The starting design is a nanobody modelled against the sulfurtransferase TusB from unclassified Gammaproteobacteria, with all three of its CDR loops resting on a patch of helices and loops. Every structure and binding effect described here is predicted by computation, and none is measured in a laboratory.

Target: MILHTINKPEKLLSCTELIEDSDLVLLMEDGVYLANDPIPGVVHALSTDVLARGFKILEKQKTKLIDYKEFVGLTCRADKICAWF

Starting nanobody: DVQLVESGGGLVQPGGSLRLSCAASESDFEYYSRAWYRQGPGEQRELVAVIPAPGRPAYADSVKGRFTISRDNAKNMVYLLMSNLRPEDTAVYYCNRWRGEPWGQGTQVTVSS

Co-folded model of the target and the binder:
């Protein structure tokens, strides 16, 4: 199980072919702009980055807002971390 | 509920240009990444370009440097400016959310001398 961190929205094409449905995904920094898009895996967004940008995650989306404590939790669960910056 | 109307296709000679337009009847248009796809004869639909809600666009390798995707959130419009067209660009072009459904009718682009 891999934790994919996505820091930029333009990484969308590069990363999605390599993300498996069982993987964890964290949208952070400008990557939070992808929060309403269908991304494979279990998708999370860093709440501070969403708030800082005034971006809206639509209610029907499964993307979960998490804080830094929860982010640390994801890193502990994952076997590897793959960063897309 | 979602309607997608593509327009601007036509017959053009190699090296020519076309500008495609897409009107989307969707209330949360601005919060989704938007994309153009194309389907050639006997082929599967393939991604051409994507523009994130905010952010820089990304392109398929076959069209980099020749095509430009843009969006107008106030008008719920997506555009594809196609330059230096080649016969292999011949296809029906569709717009949608990135990995979205349903599909519109598309607009035919034919590149032939």
């Amino acid at each position: 199980m891999i934790l994919h961190t996505i820091n930029k929205p333009e990484k969308l094409l590069s990363c999605t072919e390599l993300i498996e449905d069982s993987d964890l995904v964290l949208l952070m920094e400008d990557g939070v702009y992808l929060a309403n898009d269908p991304i494979p895996g279990v998708v999370h967004a860093l709440s501070t980055d969403v708030l800082a940008r005034g971006f809206k995650i639509l209610e029907k989306q499964k993307t979960k807002l998490i804080d830094y404590k929860e982010f640390v939790g994801l890193t502990c669960r994952a076997d590897k971390i793959c960063a897309w910056f | 509920d979602v309607q997608l109307v593509e327009s601007g296709g036509g017959l053009v000679q190699p090296g020519g240009s076309l500008r495609l337009s897409c009107a989307a009847s969707e209330s949360d248009f601005e919060y989704y990444s938007r994309a153009w796809y194309r389907q050639g004869p006997g082929e599967q639909r393939e991604l051409v370009a994507v523009i994130p809600a905010p952010g820089r666009p990304a392109y398929a390798d076959s069209v980099k440097g020749r095509f430009t995707i843009s969006r107008d959130n106030a008008k719920n419009m997506v555009y594809l400016l196609m330059s230096n067209l080649r016969p292999e660009d011949t296809a029906v072009y569709y717009c949608n959310r990135w990995r979205g459904e349903p599909w519109g009718q598309g607009t035919q682009v034919t590149v032939s001398s």

Numbering is sequential along each chain, not by an antibody scheme. In CDR1, Y31 and Y32 lie against target N36 and L58, and S33 hydrogen-bonds to target D37. CDR2 covers the target's P9, E10, L13, Y33 and F55. In CDR3, W98 rests on target L12, T16 and P38, and R97 sits near the like-charged target K60. All mutations are in the binder, and each mutant is made from, and compared with, the best design so far.

R97F lowers computed binding. The phenylalanine removes the charge near target K60 and packs on target L12 and D37, but the pose shifts and binder Y31 loses target F55. Relieving an apparent repulsion evidently need not pay when the rest of the interface moves.

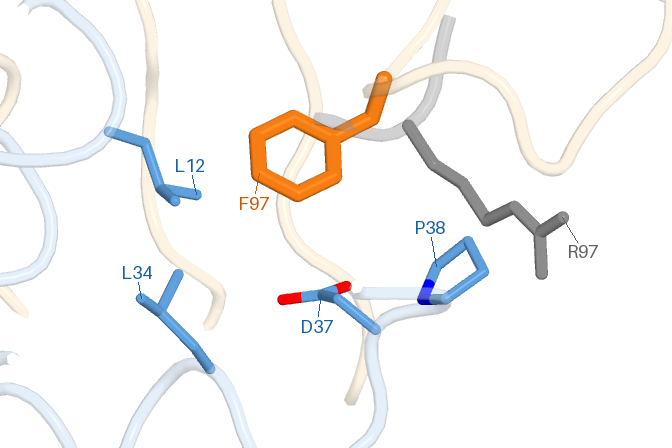
R97F near target L12, L34, D37 and P38, with the old binder laid onto the new pose, the old side chain gray, the new one orange and target residues blue. Throughout, dashed lines are the polar contacts of just the one model drawn; some don't hold up in repeat predictions, and the text doesn't count them.

With Y32L+P52K, predicted affinity decreases sharply, and no reliable pose emerges. Leucine cannot make the tyrosine's hydrogen bond to target K60, and lysine brings a charge where proline touched target P9. Either could be responsible.

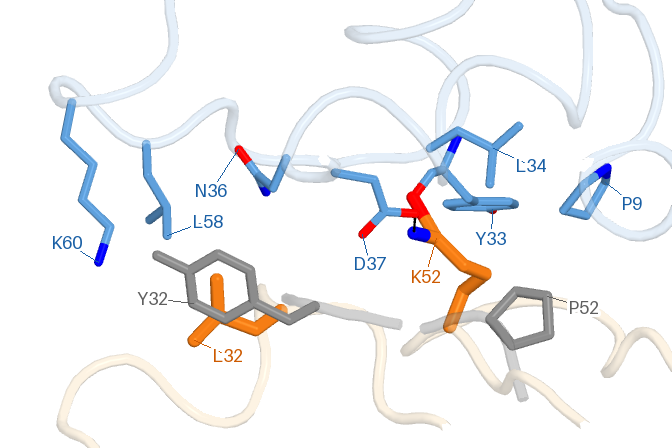
Y32L+P52K with target P9, Y33, L34, N36, D37, L58 and K60.

Y31F+S33Y is also far inferior by the score, and its placement is uncertain. Position 31 loses only a hydroxyl, whereas position 33 trades a small partner for target D37 for a bulky ring. Crowding is plausible but unproven.

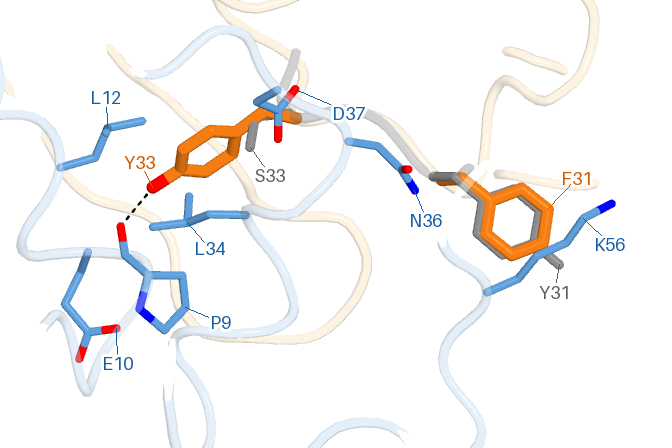
Y31F+S33Y with target P9, E10, L12, L34, N36, D37 and K56.

Computed binding goes down steeply for Y31F+R97P, again without a dependable pose. Proline may distort CDR3, but Y31F is shared with the previous mutant, so the missing hydroxyl cannot be assumed harmless.

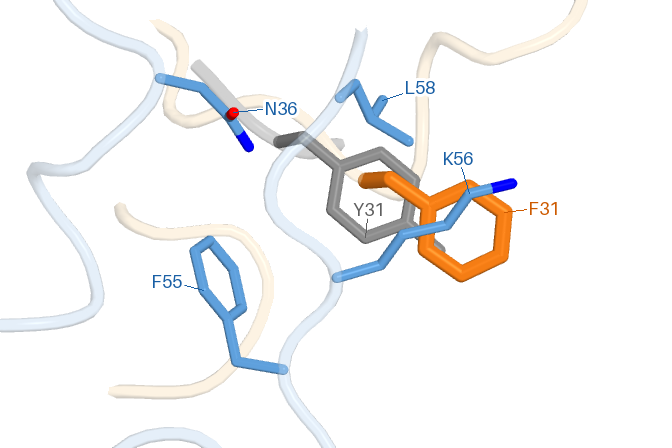
Y31F with target N36, F55, K56 and L58.

S33A+P52F is predicted to boost binding and becomes the best design so far. Alanine keeps only the backbone hydrogen bond to target D37. Where proline touched just target P9, phenylalanine also reaches E10, L12 and L34, and binder R56 gains a salt bridge to target E10. The ring probably fills a largely nonpolar surface that proline left uncovered.

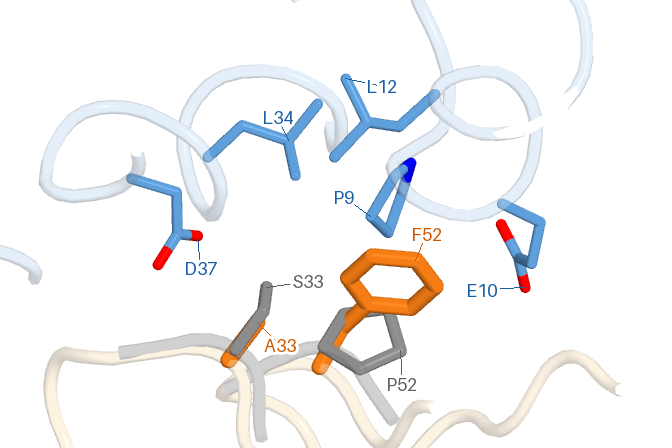
S33A+P52F with target P9, E10, L12, L34 and D37.

The modelled interface deteriorates badly with A33R+F52Y. Arginine packs against target D37 without forming a salt bridge. Positions 52 and 98 both lose target L12, while binder L47 and V50 lose target L13, perhaps because the added bulk holds the surfaces apart.

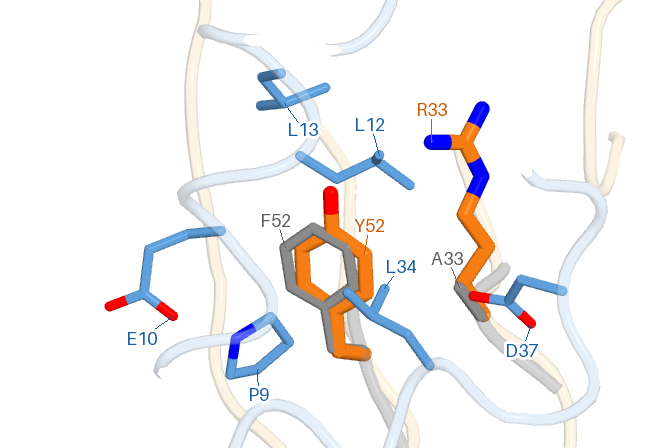
A33R+F52Y with target P9, E10, L12, L13, L34 and D37.

R56W+R99Y leaves predicted affinity about level and is not kept. Tryptophan gives up salt bridges to target E10 and D30 while lying on target P9, D30 and Y33, so packing may offset the lost charge pairing. Position 99 only grazes the target with either side chain.

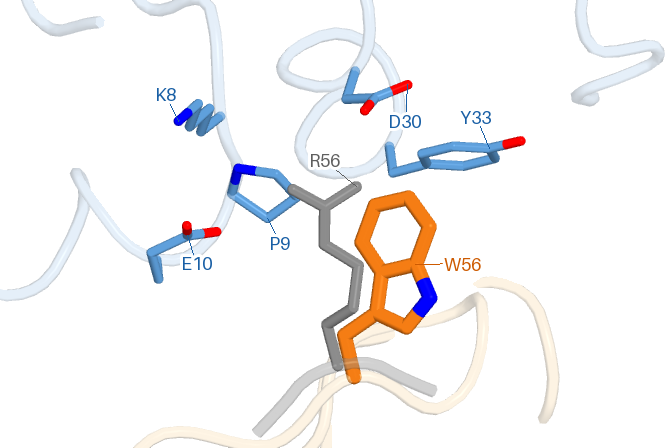
R56W with target K8, P9, E10, D30 and Y33.

Y31Q+V50W is predicted to diminish binding greatly. Glutamine retains the backbone hydrogen bond to target N36 but loses the ring's contacts with target F55 and K56. Tryptophan extends from target L13 to E10 and L12, while binder F52 loses L12, suggesting that the two rings compete for room.

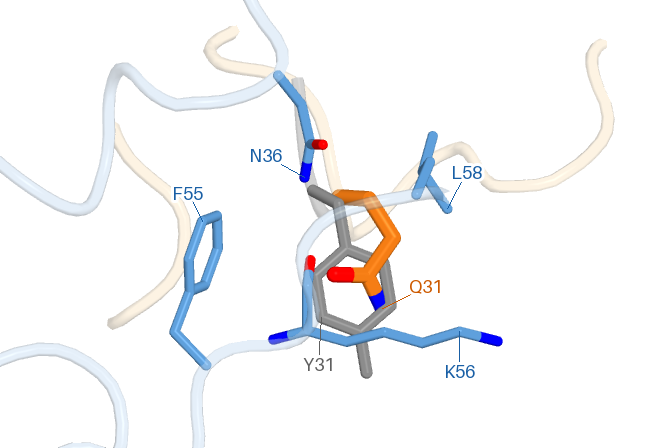
Y31Q with target N36, F55, K56 and L58.

For V50Y+F52K, computed binding falls a long way. The new polar contacts look attractive: tyrosine bonds to the backbone of target P9, and lysine to that of target Y33, with a salt bridge to target D37 besides. Yet position 52 leaves target L12 and L34, and binder Y31 loses its bond to target N36. The gains apparently cannot replace what is displaced.

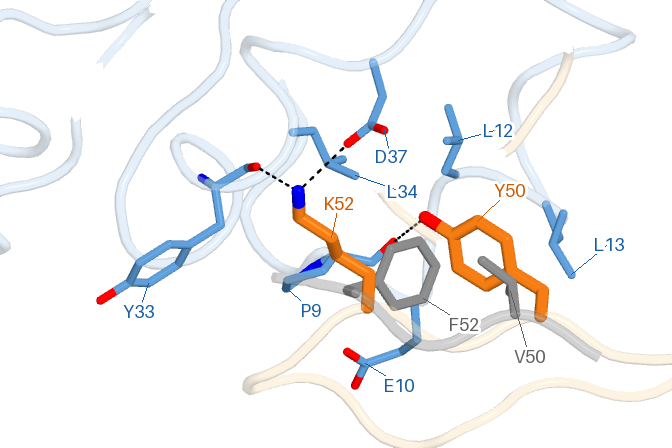
V50Y+F52K with target P9, E10, L12, L13, Y33, L34 and D37.

Predicted affinity decreases with V50L+W98V. Leucine touches target L13 just as valine did, but the smaller residue at 98 keeps only target P38, abandoning L12 and T16. That lost coverage is the likelier cause.

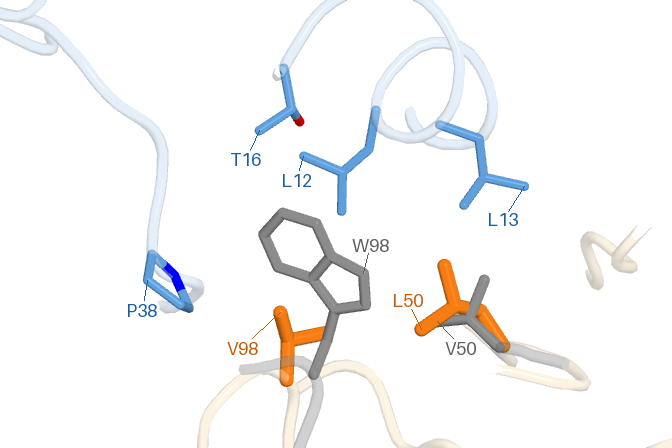
V50L+W98V with target L12, L13, T16 and P38.

The modelled interface improves with P54G, which is carried forward. Proline lay against target Y33, which glycine hardly reaches. Binder W98 and R99 gain contacts with target D37 and P38, while others with target L12 and L13 disappear. The contacts do not explain the benefit, though a more flexible CDR2 might settle more comfortably.

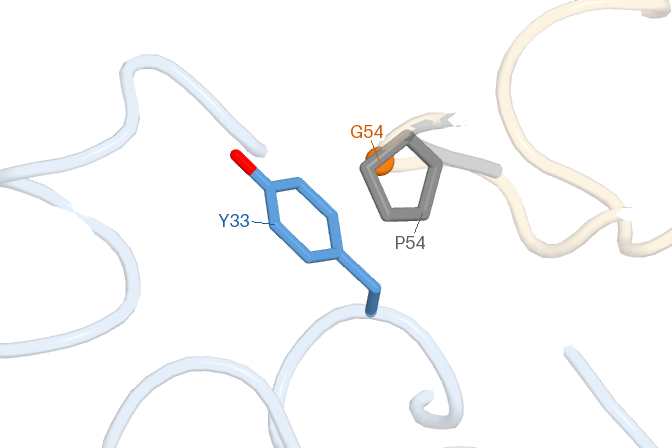
P54G with target Y33.

Computed binding goes up with A33S+W98Y, now the best design so far. Serine restores the side-chain hydrogen bond to target D37. Tyrosine keeps target L12 and L13 and exchanges D37 for L34, a better chemical match for a ring. Both could contribute.

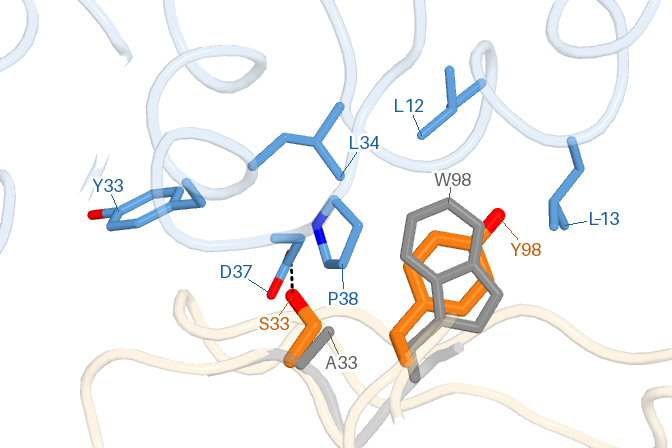
A33S+W98Y with target L12, L13, Y33, L34, D37 and P38.

Y98W+R99H is inferior by the score. Tryptophan touches the same three target leucines as tyrosine, but histidine loses the arginine's hydrogen bond to the backbone of target P38. This points toward position 99, although the mutations are not separated.

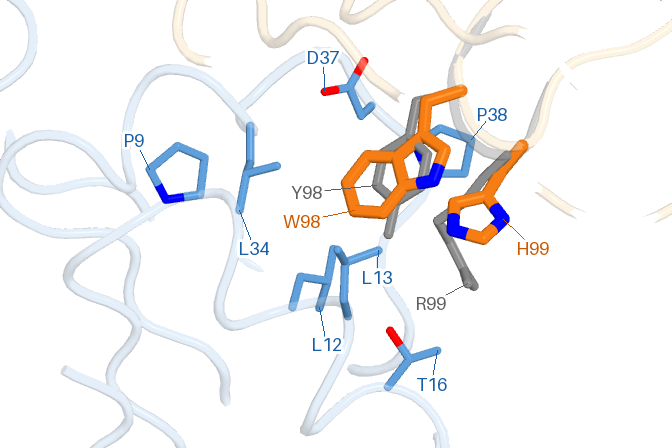
Y98W+R99H with target P9, L12, L13, T16, L34, D37 and P38.

D28A makes no appreciable difference to computed binding and is set aside. Alanine rests on target L58 as aspartate did, so the charge seems dispensable.

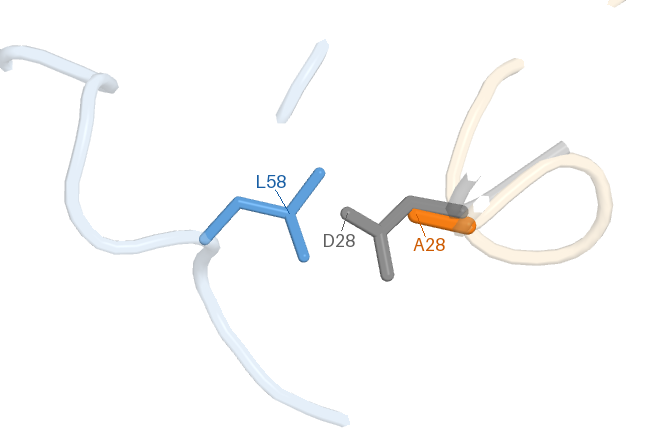
D28A with target L58.

Predicted affinity also holds steady with D28A+F52Y, and the best design so far stands. Tyrosine covers target P9, E10 and L34 just as phenylalanine does. Since D28A alone is neutral, the extra hydroxyl appears tolerated, which casts suspicion on the arginine in A33R+F52Y.

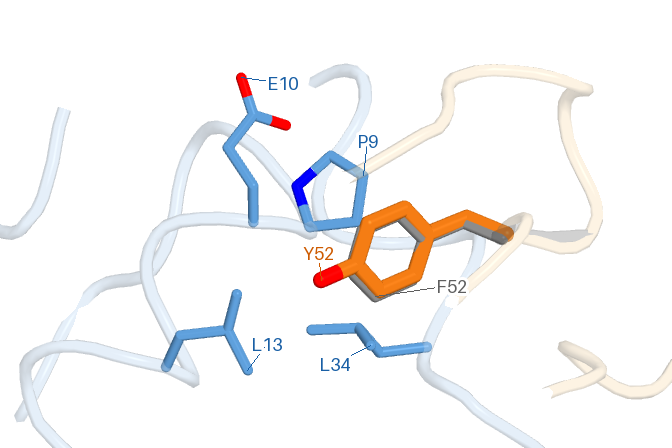
F52Y with target P9, E10, L13 and L34.

D28I+A53L is predicted to diminish binding severely. Isoleucine only brushes target L58 and K60, and leucine meets the same target Y33 and F55 as alanine. Binder Y31 loses target F55 and binder R99 loses its hydrogen bond to target P38, hinting that the larger side chains nudge the nanobody out of place.

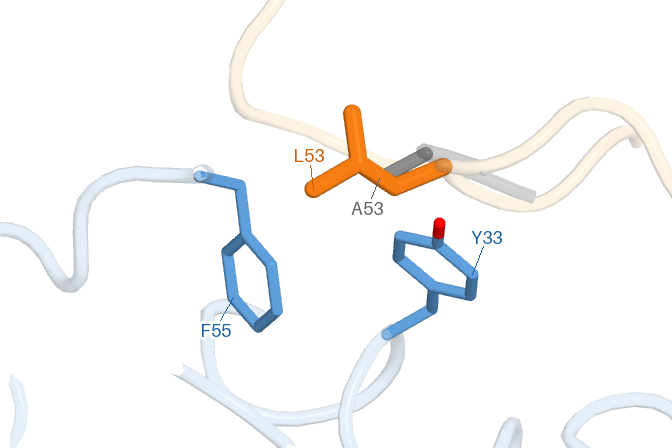
A53L with target Y33 and F55.

With R97T+R99Y, the modelled interface deteriorates markedly. Threonine makes no lasting contact, and tyrosine lies on target T16 and P38 without the backbone hydrogen bond. R99Y was part of a neutral pair earlier, when position 99 had no such bond to lose. Once again, removing the charge near target K60 brings no net reward.

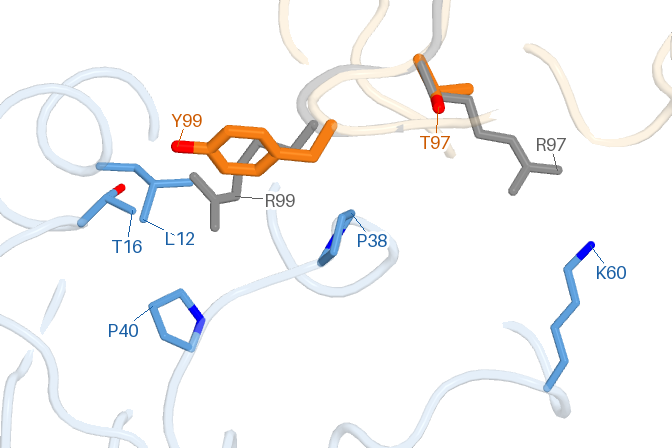
R97T+R99Y with target L12, T16, P38, P40 and K60.

F52L+R99T sends computed binding far down. Leucine reaches only target P9, giving up E10 and L34, and threonine touches target P38 without bonding to it. Being nonpolar may not suffice at 52 without the reach of a ring.

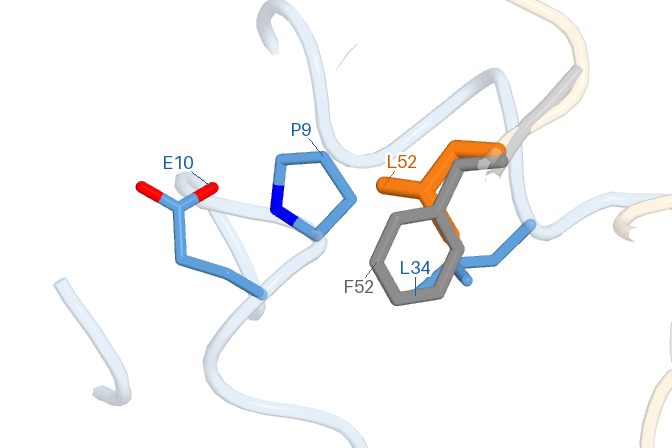
F52L with target P9, E10 and L34.

The best design overall carries P52F+P54G+W98Y, with S33 restored. It is far superior to the start by the score, and its interface is predicted with confidence.

Final nanobody: DVQLVESGGGLVQPGGSLRLSCAASESDFEYYSRAWYRQGPGEQRELVAVIFAGGRPAYADSVKGRFTISRDNAKNMVYLLMSNLRPEDTAVYYCNRYRGEPWGQGTQVTVSS

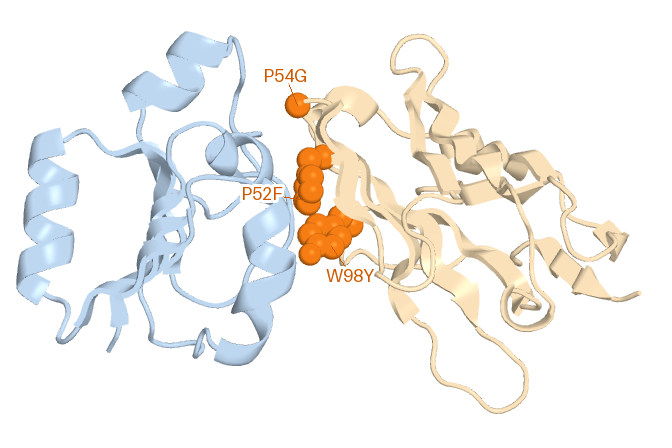
The final complex, with the target pale blue, the binder pale orange and side chains that differ from the start as orange spheres.

The predictions favor a binder that lays two aromatic rings on this target's nonpolar patch: phenylalanine or tyrosine at 52 over target P9 and L34, and tyrosine at 98 over target L12, L13 and L34. Glycine is preferred to proline at 54. In CDR1, the favored arrangement keeps Y31 and Y32 against target N36 and L58, with a small residue at 33, such as serine, facing target D37. Arginine suits 99, where it bonds to the backbone of target P38, and no replacement tried at 97 improves on arginine despite the nearby target K60. Binder R56 pairs with target E10 and D30, but it appears negotiable, as does the charge at 28.

The predictions argue against bulk at 33, 50 and 53, lysine or leucine at 52, a small side chain at 98, and replacing either CDR1 tyrosine. These warnings come from paired mutations, so they apply more firmly to the combinations than to any one residue.